Biochemist: The target is an (R)-specific enoyl-CoA hydratase from Bacillales: MLFNGRRVRIRPAEELTEGESLKIVEKMDDRDLLLYLGLTNDSNPLYIQHDFTAAAGYKRPVVPVVMLTGIVSSAVSKHLPGPGSRVLEQRFRFPEAAWHGSTVSFDLTIGNVDLISRTVLIRVEAADEENRTVMAGELVAGMAPVDGGNTEISALGAPDGGMDERETNSGRG

The starting design is a 71-residue minibinder: SDDEIIERAIRELVRMGRAEGEDPAEFERYLREFVRDPALRQATLNYLRNIGDIEGLFNILVDDYRRRKAQ

Predicted starting complex, target first:
């Protein structure tokens, strides 16, 4: 049964409400930097080397902005608007550098839902523990083309959220 | 081999950590635990092969180590 994996609910565009918001808090883990460098071969010494960074006028090595946009993209895929969506456009500014090891709070807010094009505008703002704005801007996400009666699709590997697996016993088919 | 690359990197990283005052046995334990994660191990190998900056790798790993100790 090809579609009996974990079910993922796809939100129809009509369910989205302007002003709906999501807050994500993430630590800028040094291990994520190494994963980024290994994935992209981006060796910019501004991200890595203390002496180079100081000479360039920064107090510490900086977090690559793609790591910040990756967190936002993940939130779009998981939550707002959720599975089946994809980013069509994004425009962000990064007024302050984010520091490795810091904790960043991301606030995503629905600004406009276009039911004709089935897109949603999401405003994004992120700040660190010292209330420095490390990211600000917006994206447009395209939504999955489903009708209101068929909003569940099987997906592999969806995060299980933990606790509901006590249903349980048996394999349920 | 991948194992030889990792072992050589660990020895050099431990040497660099000792020069900066870190306990060699504790830092080596951290490094070996770090590369037990397959994704981090592969990222380390990619970095060493494609970028090759061992001092940069040390800066990343020693910063991670020190932050985790401070917790």
């Amino acid at each position: 049964m090809l579609f009996n994996g974990r079910r993922v609910r796809i939100r129809p565009a009509e369910e989205l409400t302007e002003g709906e918001s999501l807050k994500i808090v993430e630590k800028m883990d040094d291990r994520d930097l190494l994963l980024y460098l290994g994935l992209t071969n981006d060796s910019n010494p501004l991200y890595i080397q203390h002496d180079f960074t100081a000479a360039a006028g920064y107090k510490r090595p900086v977090v690559p902005v793609v790591m910040l946009t990756g967190i936002v993209s993940s939130a779009v895929s998981k939550h707002l608007p959720g599975p089946g969506s994809r980013v069509l456009e994004q425009r962000f500014r990064f007024p302050e550098a984010a520091w490795h090891g810091s904790t960043v709070s991301f606030d995503l807010t629905i600004g406009n839902v276009d039911l004709i094009s089935r897109t949603v505008l999401i405003r994004v703002e992120a700040a660190d523990e010292e209330n420095r704005t490390v990211m600000a801007g917006e994206l447009v996400a395209g939504m999955a083309p489903v009708d209101g009666g068929n909003t569940e699709i099987s997906a592999l590997g969806a995060p299980d959220g933990g606790m509901d697996e006590r249903e349980t016993n048996s394999g349920r088919g | 081999s991948d194992d030889e690359i990792i072992e050589r990197a660990i020895r050099e990283l431990v040497r660099m950590g000792r020069a900066e005052g870190e306990d060699p046995a504790e830092f080596e334990r951290y490094l070996r635990e770090f590369v037990r994660d397959p994704a981090l191990r592969q990222a380390t190998l990619n970095y060493l092969r494609n970028i090759g900056d061992i001092e940069g790798l040390f800066n990343i790993l020693v910063d991670d180590y020190r932050r985790r100790k401070a917790q």

Where do they meet?

Structural biologist: Mainly along a helical stretch of the target, where L33, L34, L35 and L37 form a hydrophobic patch with I48. Around it lie the target's charged D29, D30 and R31 and its polar N41, Q49, H50 and H100. The binder approaches with helices 3 and 4, the loop between them, and F34 from helix 2. Every structure and binding effect here is computed, not measured.

Biochemist: The first step is D63F, in binder helix 4. What happens?

Structural biologist: It is disfavored by the calculation. Binder D63 hydrogen-bonds to target H50, and phenylalanine offers a bulky ring in place of the carboxylate. The mutant has no reliably predicted placement, so blaming the loss of that bond is only an inference. The starting sequence remains the working design.

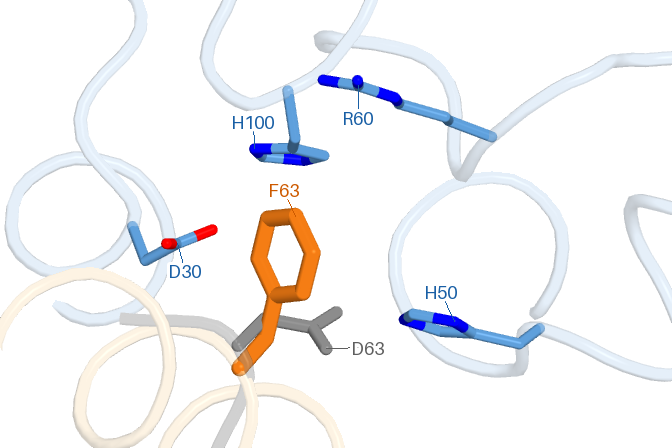
D63F beside target D30, H50, R60 and H100, with the old side chain gray, the new one orange and target residues blue. Here and below, any dashes link polar atoms that lie close in one sampled model; only those that persist from model to model count as bonds in the text.

Biochemist: What about N46K, in helix 3?

Structural biologist: That mutation is expected to enhance affinity, and it enters the working design. Both asparagine and lysine lie against target G38 and hydrogen-bond to its backbone. Lysine adds length and a positive charge, but the unchanged contacts don't explain the gain.

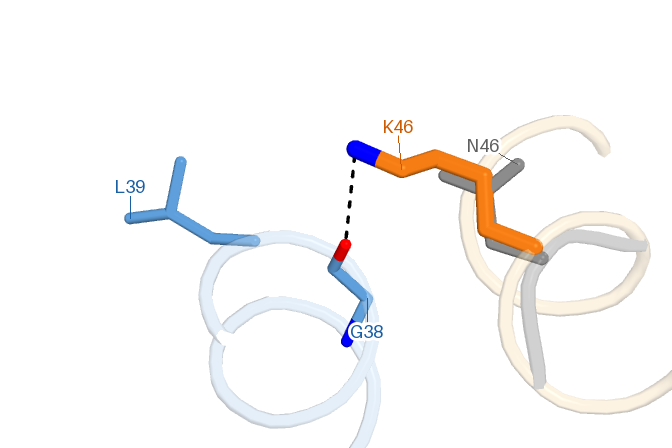
N46K with target G38 and L39.

Biochemist: How does D63N fare?

Structural biologist: It scores below the working design and is dropped. Aspartate hydrogen-bonds to target H50 despite sitting near the like-charged target D30. Asparagine, similar in size but neutral, loses the bond and only grazes D30, while binder I60 loses contact with target I48. Apparently the histidine interaction is worth more than relief from the repulsion.

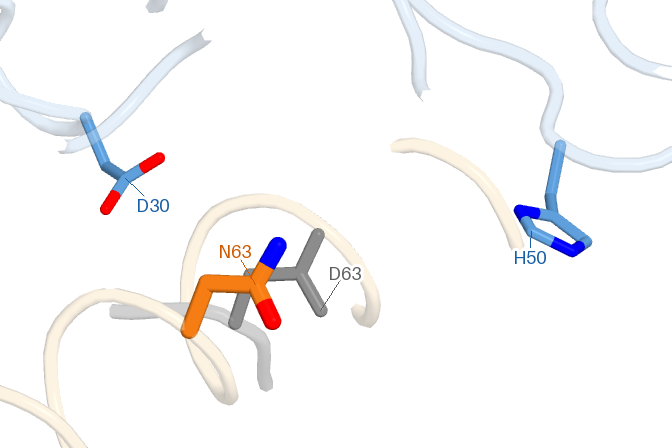
D63N next to target D30 and H50.

Biochemist: And I60V, in helix 4?

Structural biologist: By the model, that variant is less likely to bind, so isoleucine stays. Binder I60 nestles against target L33 and I48. Valine, one carbon smaller, merely brushes those two and target D30 and L34. It probably lacks the reach to fill this hydrophobic space.

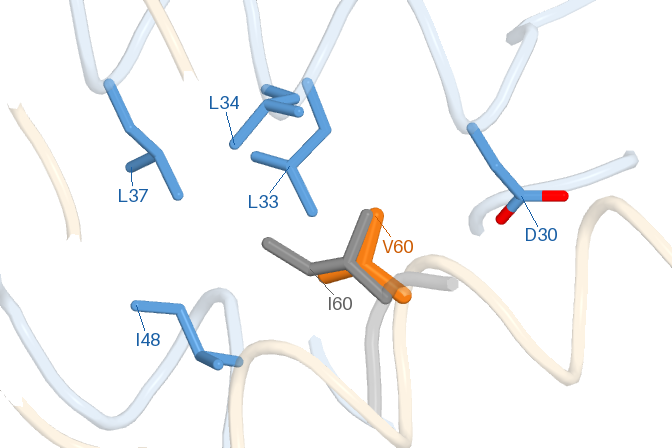
I60V among target D30, L33, L34, L37 and I48.

Biochemist: What does D63Q do?

Structural biologist: It is expected to reduce affinity and is set aside. Glutamine makes only glancing contact with target D30 and H50, without the hydrogen bond. Elsewhere, binder K46 and N59 lose their bonds to the backbones of target G38 and I48, respectively, and binder R67 leaves target G101. The longer, neutral side chain may disturb how the whole binder sits.

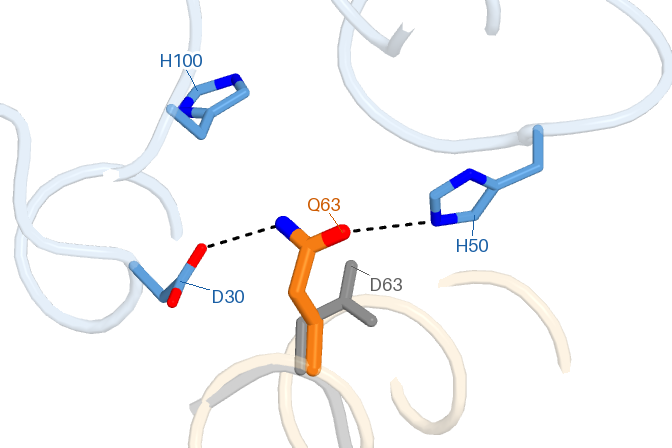
D63Q with target D30, H50 and H100.

Biochemist: What comes of N59D, on the same helix?

Structural biologist: The calculation favors it, so the working design now carries N46K+N59D. Asparagine hydrogen-bonds to the backbone of target I48 and rests against target H50. Aspartate still rests there but bonds to the backbone of H50 instead. A carboxylate is a good acceptor for a backbone NH, which plausibly gives a better anchor.

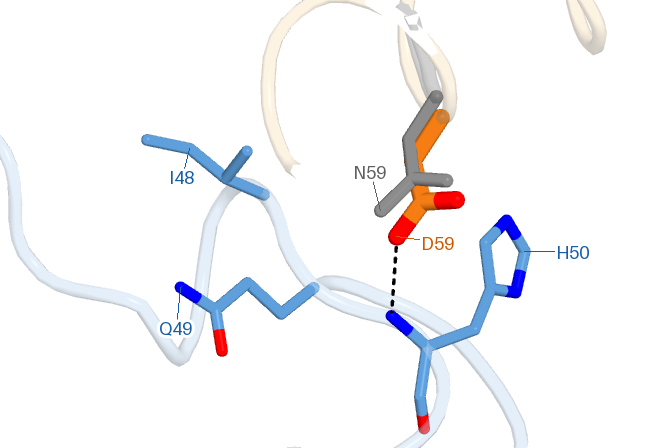
N59D alongside target I48, Q49 and H50.

Biochemist: How about R67D+R68W, near the end of helix 4?

Structural biologist: The pair scores far below the working design, and both arginines stay. Binder R67 forms a salt bridge with target D30, hydrogen-bonds to the backbone of target H100 and touches target G101. Aspartate trades all that for a salt bridge with target K27. Binder R68 pairs with target D29, though close to the positive target R31, whereas tryptophan finds no lasting partner. Target D30 also loses its packing with binder D64 and gains some with binder I60.

Removing two positive charges opposite two target aspartates is a likely cause, but the mutations' shares can't be separated.

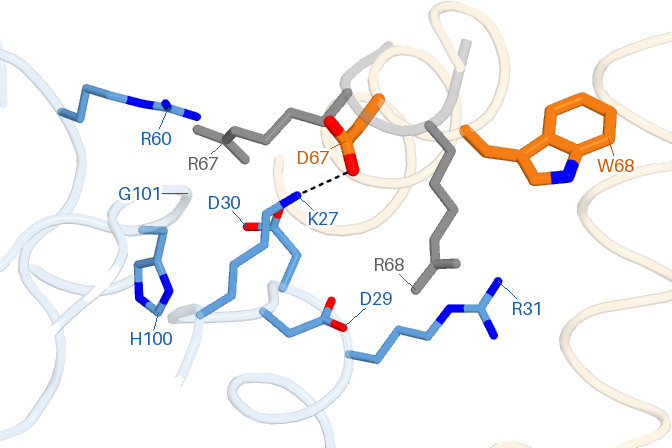
R67D+R68W with target K27, D29, D30, R31, H100 and G101.

Biochemist: What is the result for L57A, earlier in that helix?

Structural biologist: It is much less likely to bind, by the model, and isn't kept. Binder L57 meets target L34, and alanine's methyl group makes no persistent contact with the target. Leucine probably helps bury the hydrophobic patch, and it might also support the binder's own fold.

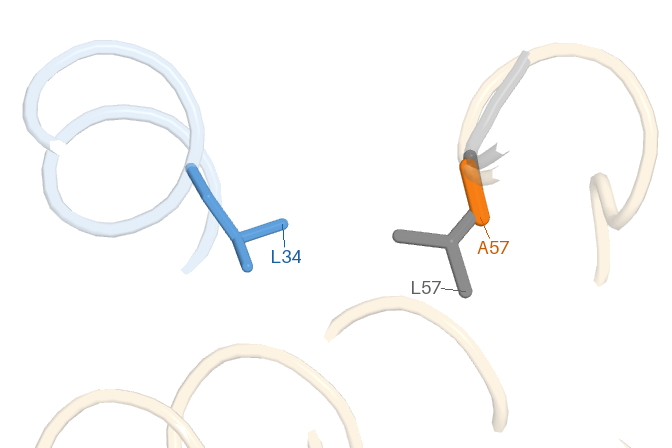
L57A opposite target L34.

Biochemist: And Y47F, in helix 3?

Structural biologist: It scores about level with the working design, which keeps tyrosine. Either ring lies against target L34 and L37, and phenylalanine also reaches target I48. That suggests the hydroxyl contributes little here, and the added contact brings no clear benefit.

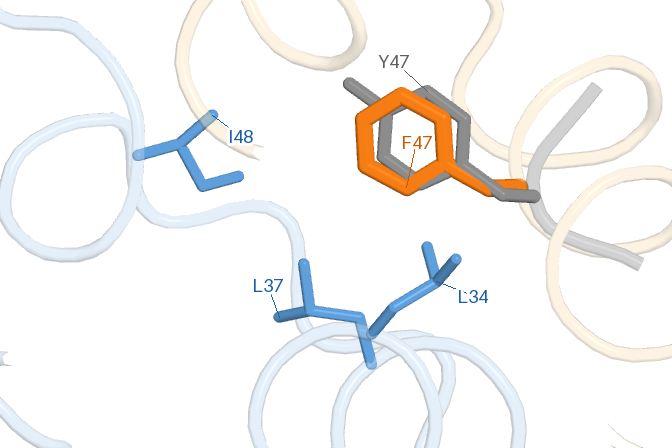
Y47F with target L34, L37 and I48.

Biochemist: R11E reverses a charge in helix 1. What follows?

Structural biologist: Affinity is expected to stay about the same, and the mutation isn't carried forward. Neither arginine nor glutamate engages the target consistently from there, which fits the indifference to charge.

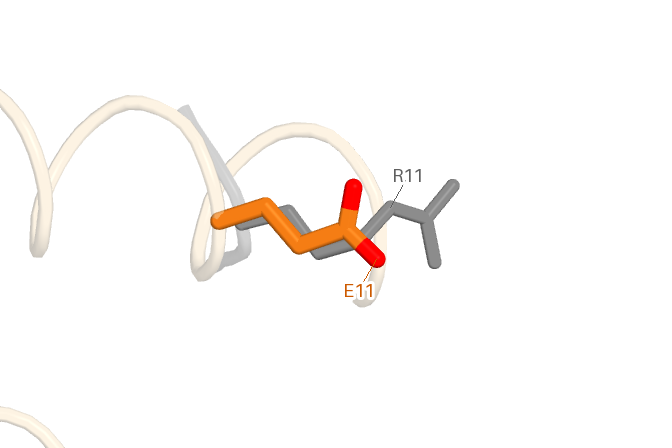
R11E, with no target residue near enough to be drawn.

Biochemist: What about D63V?

Structural biologist: The calculation strongly disfavors it, so aspartate remains. Valine leans on target D30 and gives up both the hydrogen bond and the packing with target H50. Binder D59 also loses its bond to the H50 backbone, while binder R67 loses target H100 and G101 and ends up near the like-charged target K27. Valine is nonpolar and, being beta-branched, ill suited to helices, so it may unsettle the neighboring polar contacts along with its own.

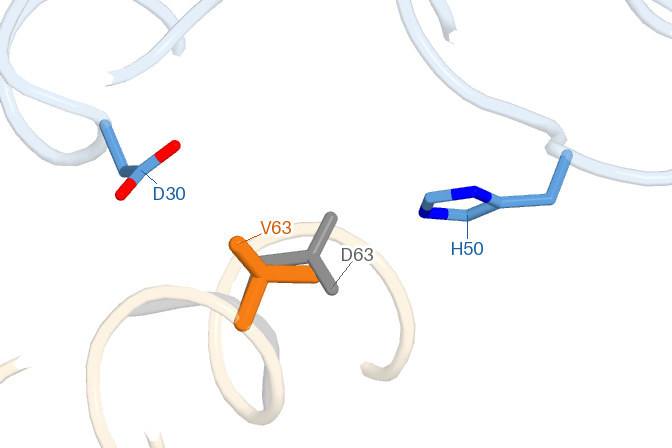
D63V near target D30 and H50.

Biochemist: How does L40I+I60V, spanning helices 3 and 4, turn out?

Structural biologist: It is expected to reduce affinity greatly and is discarded. In the working design, binder L40 sits against target R31 and L35, and binder I60 against target L33 and I48. The mutant's pose is too uncertain to describe new contacts. I60V alone is already disfavored in an earlier background, and the altered branching at position 40 may add to that, but L40I is not examined alone.

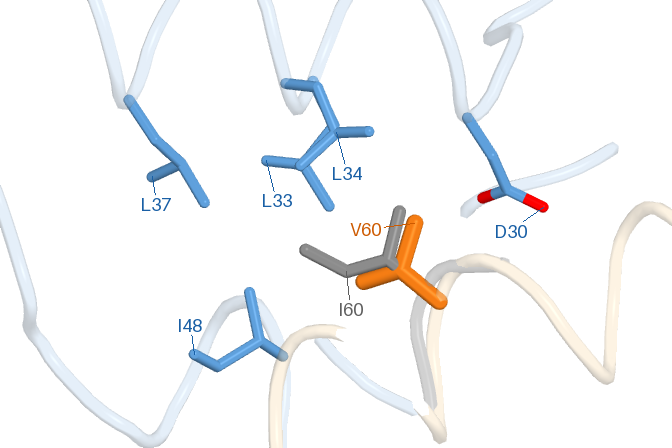
The I60V mutation with target D30, L33, L34, L37 and I48.

Biochemist: What happens with R67K, in helix 4?

Structural biologist: The model makes it less likely to bind, so arginine is retained. Lysine keeps the salt bridge with target D30 and lies against that residue, but loses the bond to the backbone of target H100 and the contact with target G101. Binder D64 also stops packing against D30. Positive charge alone seems insufficient, probably because arginine's broad guanidinium group can engage the aspartate and the backbone at once.

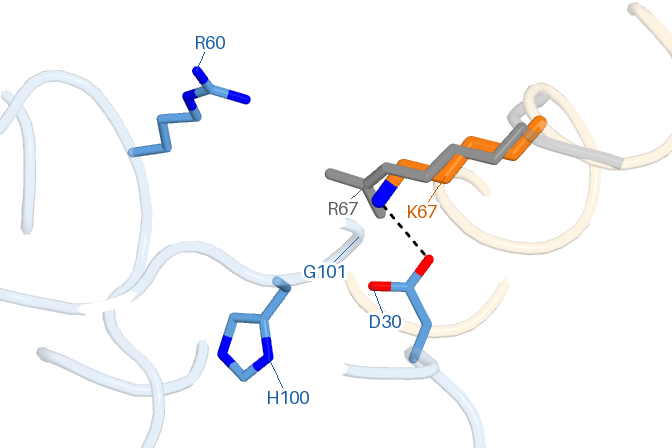
R67K with target D30, R60, H100 and G101.

Biochemist: And I5E+D53T, in helix 1 and the loop between helices 3 and 4?

Structural biologist: This step scores above the working design, and both mutations are adopted. Binder position 5 has no stable contact with the target before or after. Binder D53 hydrogen-bonds to target Q49, and threonine lets that go without finding another partner, but binder I51 gains contact with target L37. Perhaps the altered loop lets helix 3 settle onto the hydrophobic patch, though neither mutation can take the credit alone.

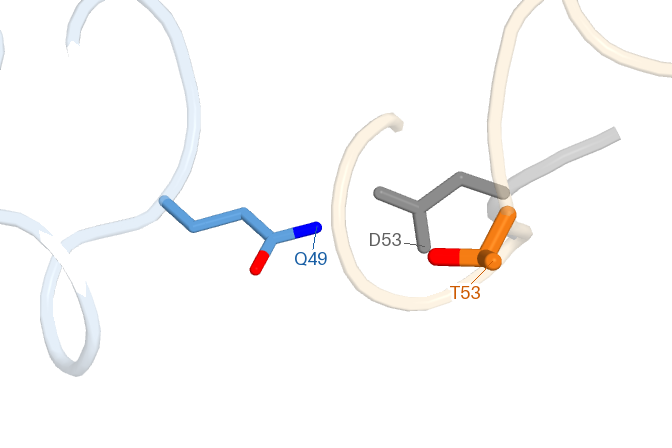
The D53T mutation beside target Q49.

Biochemist: How does F34M+D63E, in helices 2 and 4, fare?

Structural biologist: It is heavily disfavored by the calculation, and neither mutation is kept. Binder F34 covers target R31 and L34, while methionine holds on to R31 only. At position 63, glutamate preserves the charge but just skims target D30 and H50, without the hydrogen bond. A new salt bridge between binder E33 and target R31 evidently doesn't compensate. Glutamate's extra carbon may misplace the carboxylate, and the lost ring may leave L34 less buried, but the two effects can't be told apart.

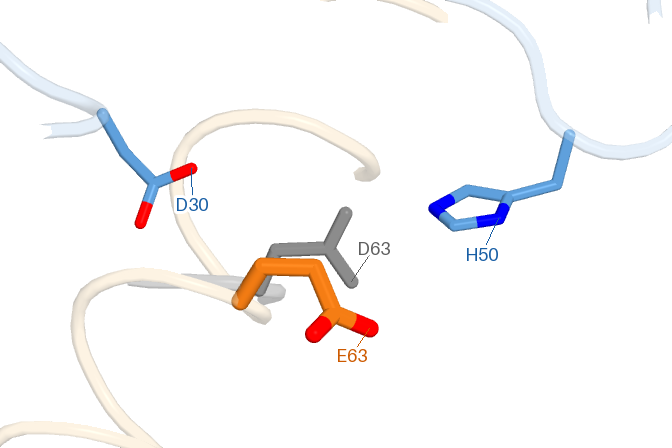
The D63E mutation with target D30 and H50.

Biochemist: Which design comes out best overall?

Structural biologist: The one carrying I5E+N46K+D53T+N59D, which scores far above the starting design and has a confidently predicted interface. Its sequence is: SDDEEIERAIRELVRMGRAEGEDPAEFERYLREFVRDPALRQATLKYLRNIGTIEGLFDILVDDYRRRKAQ

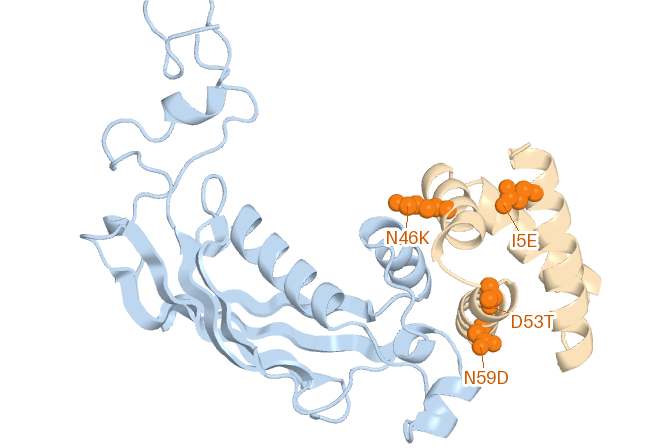
The whole final complex, with the target pale blue, the binder pale orange and the side chains that differ from the start as orange spheres.

Biochemist: So what does this target want from a binder?

Structural biologist: The predictions favor a well-covered hydrophobic patch with precisely fitted polar groups around it. Binder F34, L40, Y47, I51, L57 and I60 supply large side chains for the target's leucines and I48. Tyrosine and phenylalanine serve about equally at 47, but shrinking 57 or 60 is disfavored.

At the rim, the calculation prefers aspartates at binder 59 and 63, bonding to the backbone and side chain of target H50, and lysine over asparagine at 46, for no reason the contacts reveal. It favors arginine at 67, linking target D30 to the H100 backbone. Binder D64 and R68 add salt bridges to target R31 and D29, respectively, though their individual worth is untested. The bond to target Q49 appears dispensable, at least within I5E+D53T.

By these predictions, avoid trimming the hydrophobic side chains, stripping the positive charges that face target D29 and D30, or replacing binder D63 or R67, where even close chemical relatives are expected to reduce affinity.